Minibinder design against very short patch repair endonuclease

The target was very short patch repair endonuclease from Gammaproteobacteria.

Target sequence: MADVHDKATRSKNMRAIATRDTAIEKRIAGLLTQAGFTFVAQARALPGRPDFALPDYRCVIFTHGCFWHHHDCYLFKVPATRTTFWLDKIAGNVARDARDRQQLAEQGWRVLIIWECALRGRLKLDDKALTERLEEWICGAGHDAQIDTQGIRELALTSPPYKG

Starting binder sequence: MTIEELIEELDKMSFEELAEVARKLIEEIPEEDYRSIFVPPDGDDSFLEAFKDPDIEGLTSDEVIWFIETMLNYFPDEAPEIAEEAIEEIQ

Backbone model:
Amino acid sequence: MADVHDKATRSKNMRAIATRDTAIEKRIAGLLTQAGFTFVAQARALPGRPDFALPDYRCVIFTHGCFWHHHDCYLFKVPATRTTFWLDKIAGNVARDARDRQQLAEQGWRVLIIWECALRGRLKLDDKALTERLEEWICGAGHDAQIDTQGIRELALTSPPYKG
Amino acid sequence: MTIEELIEELDKMSFEELAEVARKLIEEIPEEDYRSIFVPPDGDDSFLEAFKDPDIEGLTSDEVIWFIETMLNYFPDEAPEIAEEAIEEIQ
């Protein structure tokens, strides 16, 4: 009997998934589960509190809102009034994202960012396209990457957090 | 109406009319489905909380238009019909 351990392990991992977070987090959790990955949802002990951590592959996944994390896509529009106020709030998030990614790299974690536009809205990717990109990146040895409506690409290296 | 045509109509509307469209979207689409779009990572939900005030105090017409536009793009199967019905009831 080859299936003795599967249910207990899956139950424990599924309990770690936070219910009622966001629709996009639930979508990714479902795809990871269906693909057979073991993961920790809401990895609060890691820099940036990634939405998912996959320790067996030493990688983490963030699902980022396109507005608050300044993704250059059709979902990124800033209100016409008080524009500086909105951009300043967004800039703070972008700076934190860069810092968290550097800290994760220092701890030996690879980082995948999945942009909200790839997960919901009128240009979202279907489950097959998402699963193929997830499996390819998680199981591969590639660098930090991002997924948007165009597919998967490597992330640019971040600048050092201090000015020399 | 297309999303683009709806957005053009929003530019012609008063703040009070925009508020009515926004309230209809909020009424018809569950908050758990859109909350993360409008709440930043630090958890500041003051933008969404402003819509719970019947007068939507503290927001500009452009910010209400931005909310409606965002809902149209994120919920293309639901939001356009909701917005169109709200606009027709106003007009």

All structures and changes in binding were computational predictions, and none was measured experimentally.

1. The first step introduced Pro40Trp and Pro41Ser into a loop of the starting binder. Both prolines rested against target Trp68, and Pro41 also touched target His69 and Asn93. The variant was predicted to bind much more weakly, so the starting design remained the parent sequence, the best design so far and the basis for the next step. No reliable model of the complex emerged. A bulky indole may have crowded target Trp68, or removing two rigid prolines may have changed the shape of the loop, but the mutations were not tested separately.

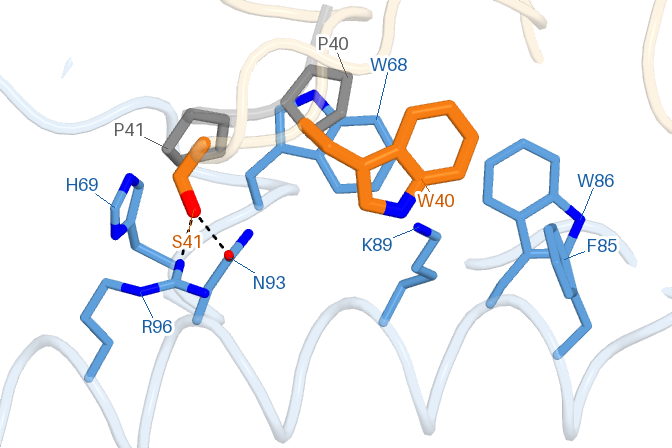
Binder mutations Pro40Trp and Pro41Ser near target Trp68, His69 and Asn93, with old side chains in gray, new ones in orange and target residues in blue. These views use one predicted model apiece and draw its polar contacts as dashes; a bond that most other predictions lack is treated as absent in the text.

2. Asp44Gln was combined with Trp66Ile. In the parent sequence, loop residue Asp44 formed a salt bridge with target Lys89. Binder Trp66, in helix 5, lay against target Phe67, Lys77 and Pro79 and hydrogen-bonded to the Lys77 backbone. Predicted binding was much weaker, and neither mutation was kept. The variant could not be placed on the target with confidence. Either change could have been responsible, since glutamine lacks the charge for a salt bridge and isoleucine has neither the broad face nor the hydrogen-bond donor of an indole.

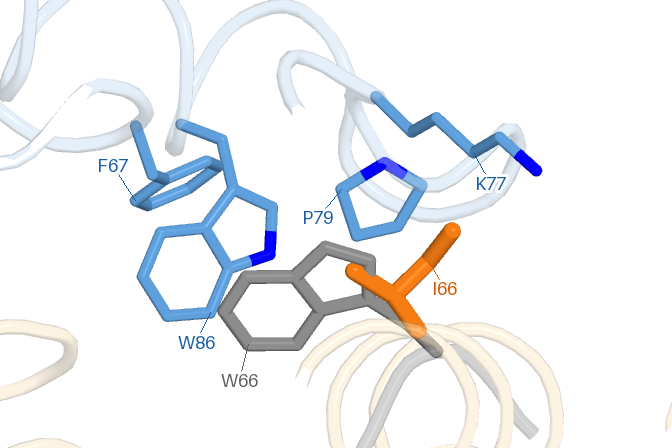
Binder mutation Trp66Ile with target Phe67, Lys77, Pro79 and Trp86.

3. Asp62Asn and Glu69Tyr each replaced an acidic residue in binder helix 5. Asp62 had touched target Ala80 and Thr81, while Glu69 had lain alongside target Lys77 and formed a salt bridge with it. This design was expected to be a much weaker binder and was dropped. Its position on the target was too uncertain to assign contacts. Loss of the charge pairing with target Lys77 was a plausible cause, although a contribution from Asp62Asn could not be excluded.

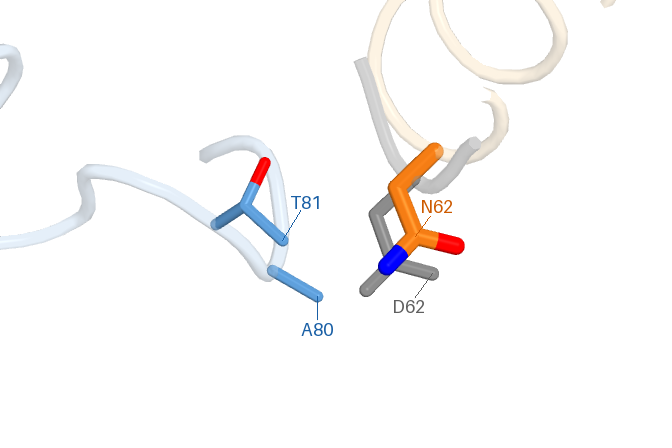
Binder mutation Asp62Asn beside target Ala80 and Thr81.

4. The next mutations were Ile37Val and Glu69Leu. Ile37, in binder helix 3, contacted target Arg120 and hydrogen-bonded through its own backbone to target Trp68, and binder Glu69 paired with target Lys77. The variant was inferior by the score, and the parent sequence was retained. There was no dependable bound structure to inspect. Leucine, like tyrosine in step 3, could not supply a negative charge to the lysine, and the shorter valine may have made less contact with the arginine.

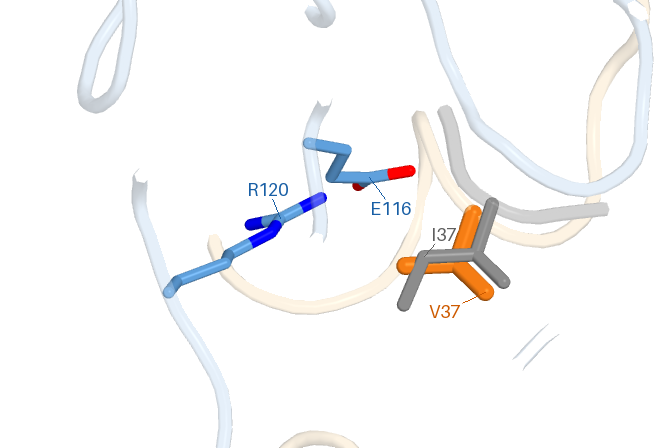
Binder mutation Ile37Val with target Glu116 and Arg120.

5. Trp66Met was paired with Phe75Glu. Binder Trp66 covered the target patch of Phe67, Lys77 and Pro79, whereas Phe75, in the binder loop after helix 5, only grazed target Arg120. Together the mutations were predicted to be strongly deleterious, and both were discarded. The binding mode was unresolved. Methionine is hydrophobic but narrow and flexible, and its side chain cannot donate a hydrogen bond, so it may have been a poor substitute for tryptophan. This step alone could not divide the loss between the two mutations.

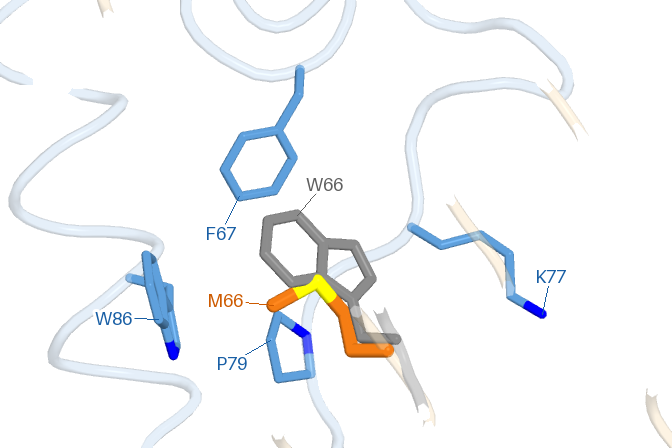
Binder mutation Trp66Met, superimposed on the parent's pose, with target Phe67, Lys77, Pro79 and Trp86.

6. The same binder positions were changed by Trp66Phe and Phe75His, replacing the indole bonded to the backbone of target Lys77 and the ring at the edge of target Arg120. The design was far inferior by the score and was not carried forward. It gave no trustworthy set of contacts. Keeping aromatic rings at both positions was not enough, perhaps because position 66 needed the size and NH group of an indole, or because position 75 needed a less polar ring.

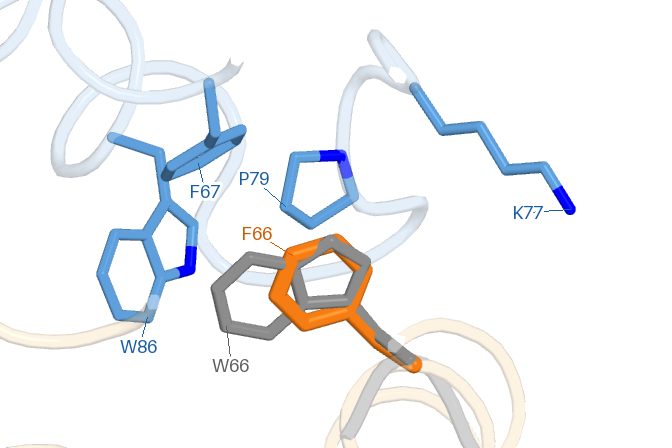
Binder mutation Trp66Phe with target Phe67, Lys77, Pro79 and Trp86.

7. Phe75Glu was then made alone, at a binder residue whose only target contact was a marginal one with Arg120. Predicted binding was weaker, and the parent sequence stayed unchanged. The complex could not be modelled reliably, and so faint an original contact did not explain the loss. The phenylalanine may have supported the binder's own loop. The larger loss in step 5 suggested that Trp66Met had carried an additional cost there.

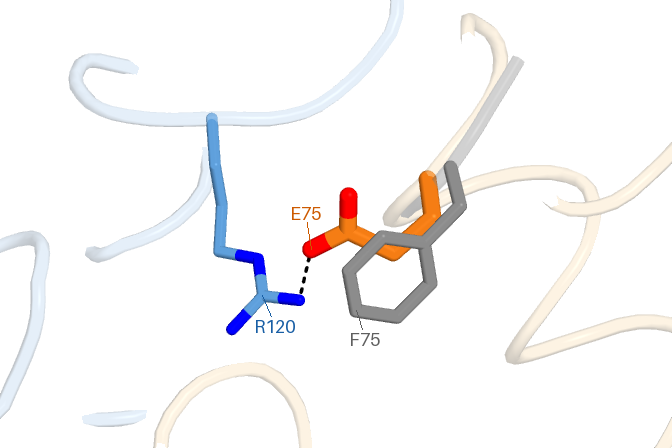
Binder mutation Phe75Glu beside target Arg120.

8. Tyr74Arg changed the adjacent binder loop residue. The tyrosine had sat against target Leu75, Glu116 and Arg120, with a hydrogen bond to Glu116. The variant was predicted to bind much more tightly and became the parent sequence. Arg74 touched the same residues, but formed a salt bridge with target Glu116 and a hydrogen bond to the backbone of target Leu75. Elsewhere, binder Arg35 met target Ala18, binder Ser36 left target Thr22 to contact and hydrogen-bond with target Asp21, and binder Pro41 lost touch with target His69. Arginine probably suited this site because its long chain preserved the packing while its positive guanidinium group could engage both a carboxylate and a backbone carbonyl.

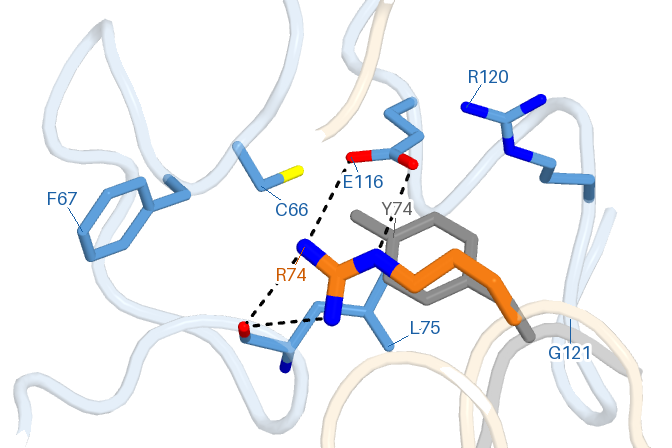
Binder mutation Tyr74Arg among target Phe67, Leu75, Glu116 and Arg120.

9. Met13Leu and Pro40Gly were introduced into loops of the new parent sequence. Met13 had no consistent contact with the target, and Pro40 leaned on target Trp68. The pair was predicted to be beneficial, and both mutations were carried forward. Leu13 likewise made no stable contact, Gly40 only brushed target Thr19 and Trp68, and binder Glu63 no longer touched target Pro79. These contacts did not account for the gain. Glycine may have let the loop settle in a way that tryptophan in step 1 did not, but an indirect effect of Leu13 was also possible.

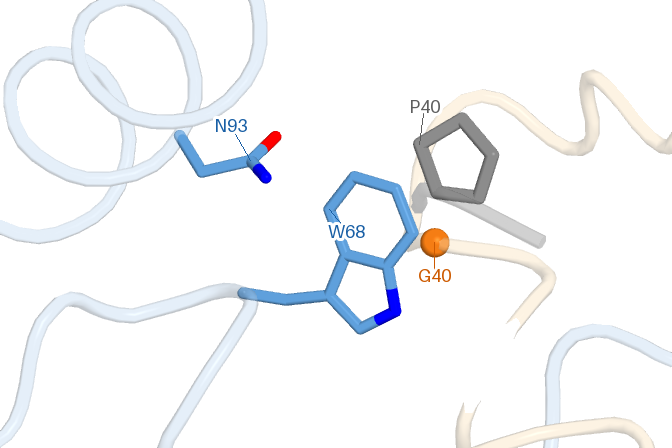
Binder mutation Pro40Gly near target Trp68 and Asn93.

10. Glu81Lys reversed a charge in binder helix 6, at a position with no persistent target contact. The mutation was predicted to be about neutral and was not adopted. The lysine found no lasting partner on the target either, which probably explained why the charge mattered so little.

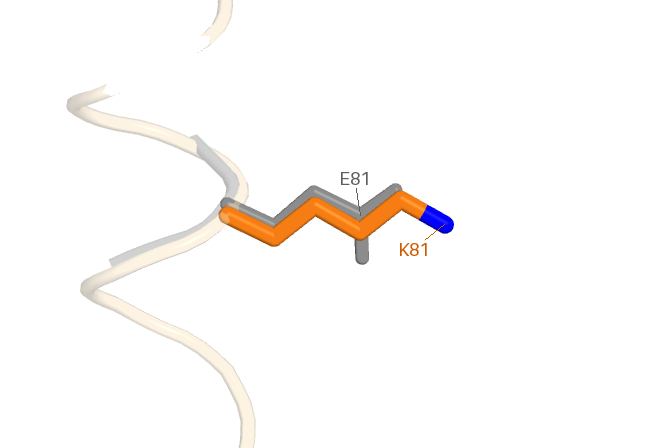
Binder mutation Glu81Lys, with no target residue close enough to be drawn.

11. Gly40Pro and Arg74Tyr restored two starting residues. Binder Gly40 had lightly touched target Thr19 and Trp68, while binder Arg74 had engaged target Leu75, Glu116 and Arg120. The result was expected to be a much weaker binder, so the parent sequence kept its glycine and arginine. Pro40 again rested on target Trp68, and Tyr74 hydrogen-bonded to target Glu116 but lacked the salt bridge and the bond to the target Leu75 backbone. Hydrogen bonds from the binder's Asp33 backbone to target Arg120 and from binder Glu63 to target Trp86 did not compensate. Given step 8, losing the arginine probably explained much of the decline.

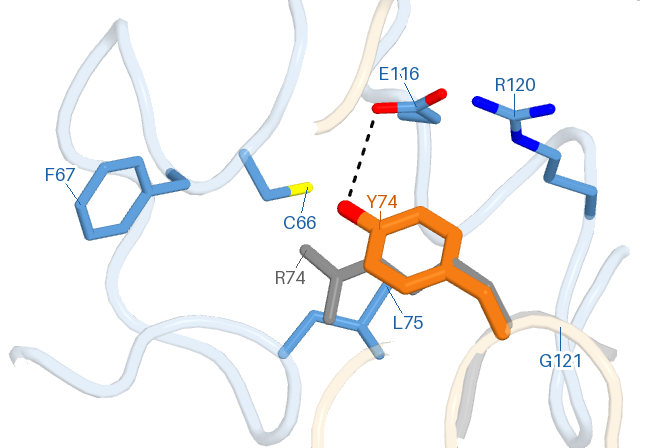
Binder mutation Arg74Tyr among target Phe67, Leu75, Glu116 and Arg120.

12. Asp44Gln and Asp62Ser removed two binder carboxylates, the first paired with target Lys89 and the second next to target Ala80 and Thr81. Predicted binding was much weaker, and the variant was set aside. Gln44 had no stable target contact, and binder Asp42 also lost its salt bridge to target Lys89. Binder Ser62 and Glu63 gained hydrogen bonds to target Thr81, binder Phe47 reached target Pro79, and the binder's Asp33 backbone bonded to target Arg120. These additions apparently could not replace the charge pairing at the lysine. That reading agreed with step 2, although Asp44Gln was not made alone in either case.

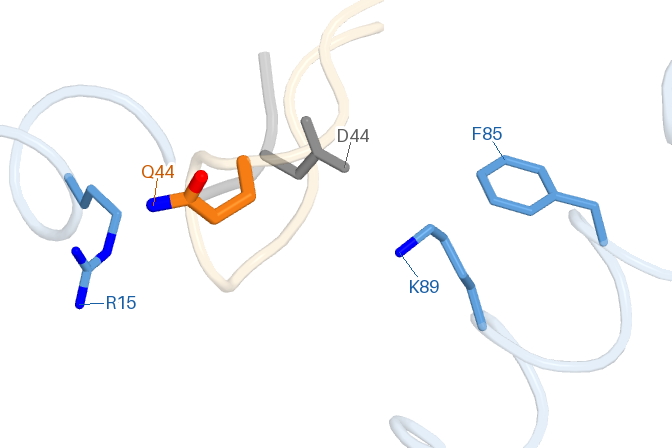
Binder mutation Asp44Gln with target Arg15, Phe85 and Lys89.

13. Phe51Met, in binder helix 4, was combined with Glu63Ser, in helix 5. Phe51 had no regular target contact, whereas Glu63 formed a salt bridge with target Arg82. The variant was superior by the score and became the parent sequence. Met51 made no steady contact, and Ser63 gave up the salt bridge and only skimmed target Thr81. The backbone of binder Ser36 gained a hydrogen bond to target Trp68, and binder Asp62 lost contact with target Thr81. A small adjustment in how the binder sat may have helped, but neither mutation could be credited individually.

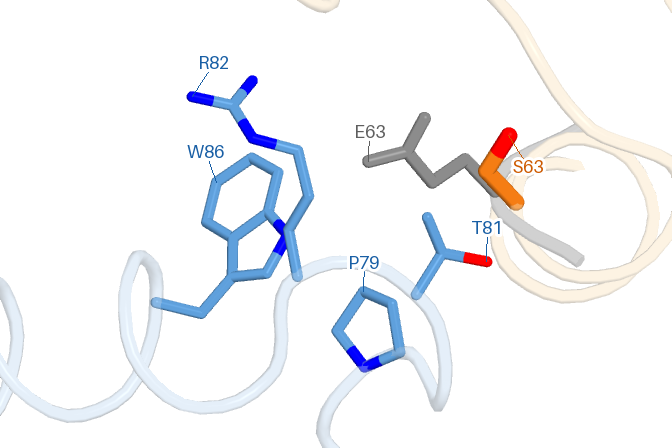
Binder mutation Glu63Ser with target Pro79, Thr81, Arg82 and Trp86.

14. Val39Ser and Trp66Phe were made together. Binder loop residue Val39 had glancing contacts with target Ala18, Thr19 and Trp68, and binder Trp66 still occupied the target's Phe67, Lys77 and Pro79 patch. The combination was predicted to be strongly deleterious and was rejected. Ser39 kept only a faint contact with target Trp68. Phe66 still touched target Phe67 and Pro79 but lost both the packing and the hydrogen bond with Lys77. Binder Ser36 also lost its hydrogen bonds to target Asp21 and Trp68, and binder Asp44 its packing against target Lys89, while binder Asn73 gained contact with target Leu75. A need for the full indole would fit every substitution tried at position 66, though each came with a second mutation.

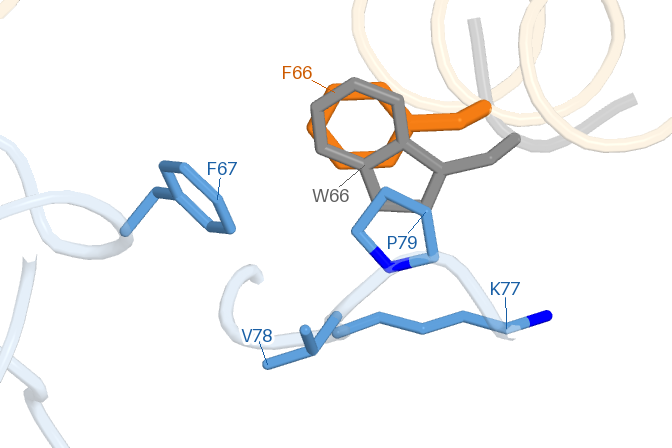
Binder mutation Trp66Phe with target Phe67, Lys77, Val78 and Pro79.

15. Arg74Tyr was paired with Ile90Val. Binder Arg74 bridged target Glu116 and the target Leu75 backbone, while Ile90, in binder helix 6, had no consistent target contact. The design was predicted to bind much more weakly, leaving the parent sequence in place. Tyr74 kept the packing but offered only a hydrogen bond to target Glu116, Val90 made no stable contact, and binder Ser36 separated from target Asp21. This largely mirrored step 8 and pointed to the loss of arginine as the likely cause.

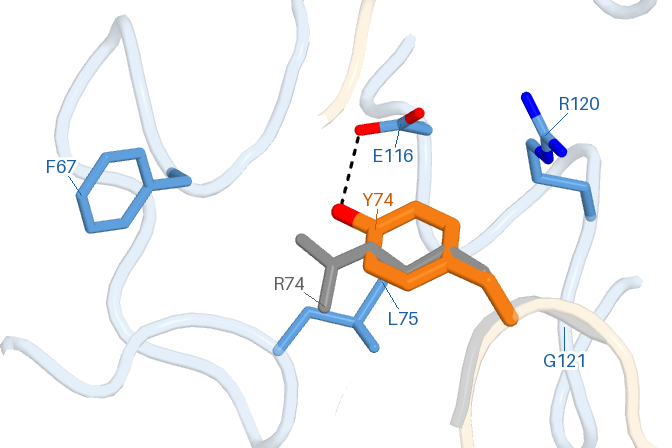
Binder mutation Arg74Tyr with target Leu75, Glu116, Arg120 and Gly121.

16. Ser36His and Glu69Tyr altered binder helices 3 and 5. Ser36 had touched and hydrogen-bonded to target Asp21, with a further bond from its backbone to target Trp68, and Glu69 had formed a salt bridge with target Lys77. The variant was far inferior by the score and was not kept. His36 contacted target Arg20 and Asp21 and hydrogen-bonded to target Asp21 and Arg120, but the bond to Trp68 was gone. Tyr69 lay against target Lys77 without pairing its charge, and binder Asp44 lost its packing against target Lys89. The missing carboxylate at position 69 was a plausible cause, as in steps 3 and 4, although the larger histidine may also have disturbed the fit.

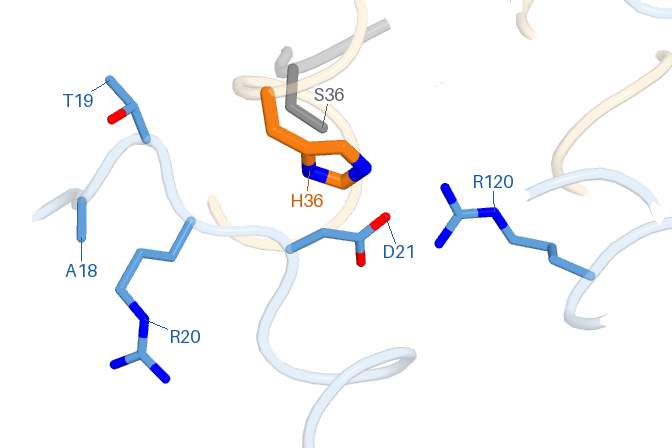
Binder mutation Ser36His with target Arg20, Asp21 and Arg120.

The best design overall came from step 13. It carried Met13Leu, Pro40Gly, Phe51Met, Glu63Ser and Tyr74Arg, had a confidently modelled interface, and was predicted to bind much more tightly than the starting binder.

Final binder sequence: MTIEELIEELDKLSFEELAEVARKLIEEIPEEDYRSIFVGPDGDDSFLEAMKDPDIEGLTSDSVIWFIETMLNRFPDEAPEIAEEAIEEIQ

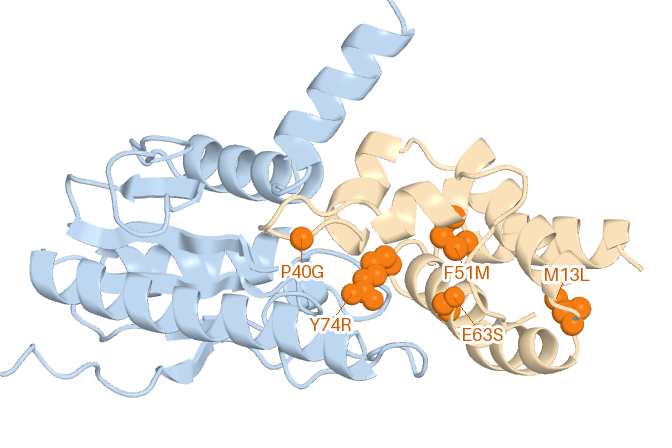
The whole final complex, with the target in pale blue, the binder in pale orange and side chains that differ from the start as orange spheres.

For this target, the predictions most clearly favored arginine at binder position 74, where a long, positive side chain reached both target Glu116 and the backbone of target Leu75. They also favored tryptophan at binder position 66, covering target Phe67, Lys77 and Pro79 and bonding to the Lys77 backbone. Acidic residues appeared to suit the target's lysines, with binder Asp42 and Asp44 facing Lys89 and binder Glu69 facing Lys77. Small residues were preferred at binder positions 36 and 40, near target Asp21 and Trp68, and serine was acceptable at position 63, where the salt bridge to target Arg82 was dispensable. Apart from Arg74, these preferences rested on modelled contacts and paired mutations. The interface was completed by binder Ile37 on target Trp68 and Arg120, Pro41 on target Trp68 and Asn93, Phe47 on target Trp86, Thr60 on target Thr81, Asp62 on target Ala80, and Pro76 on target Gly121 and Arg122.

In the binder, the predictions disfavored tyrosine at position 74 and glutamate at position 75. They also disfavored every combination that shrank Trp66, removed the charge of Asp44, Asp62 or Glu69, or placed a bulky aromatic ring at position 36 or 40.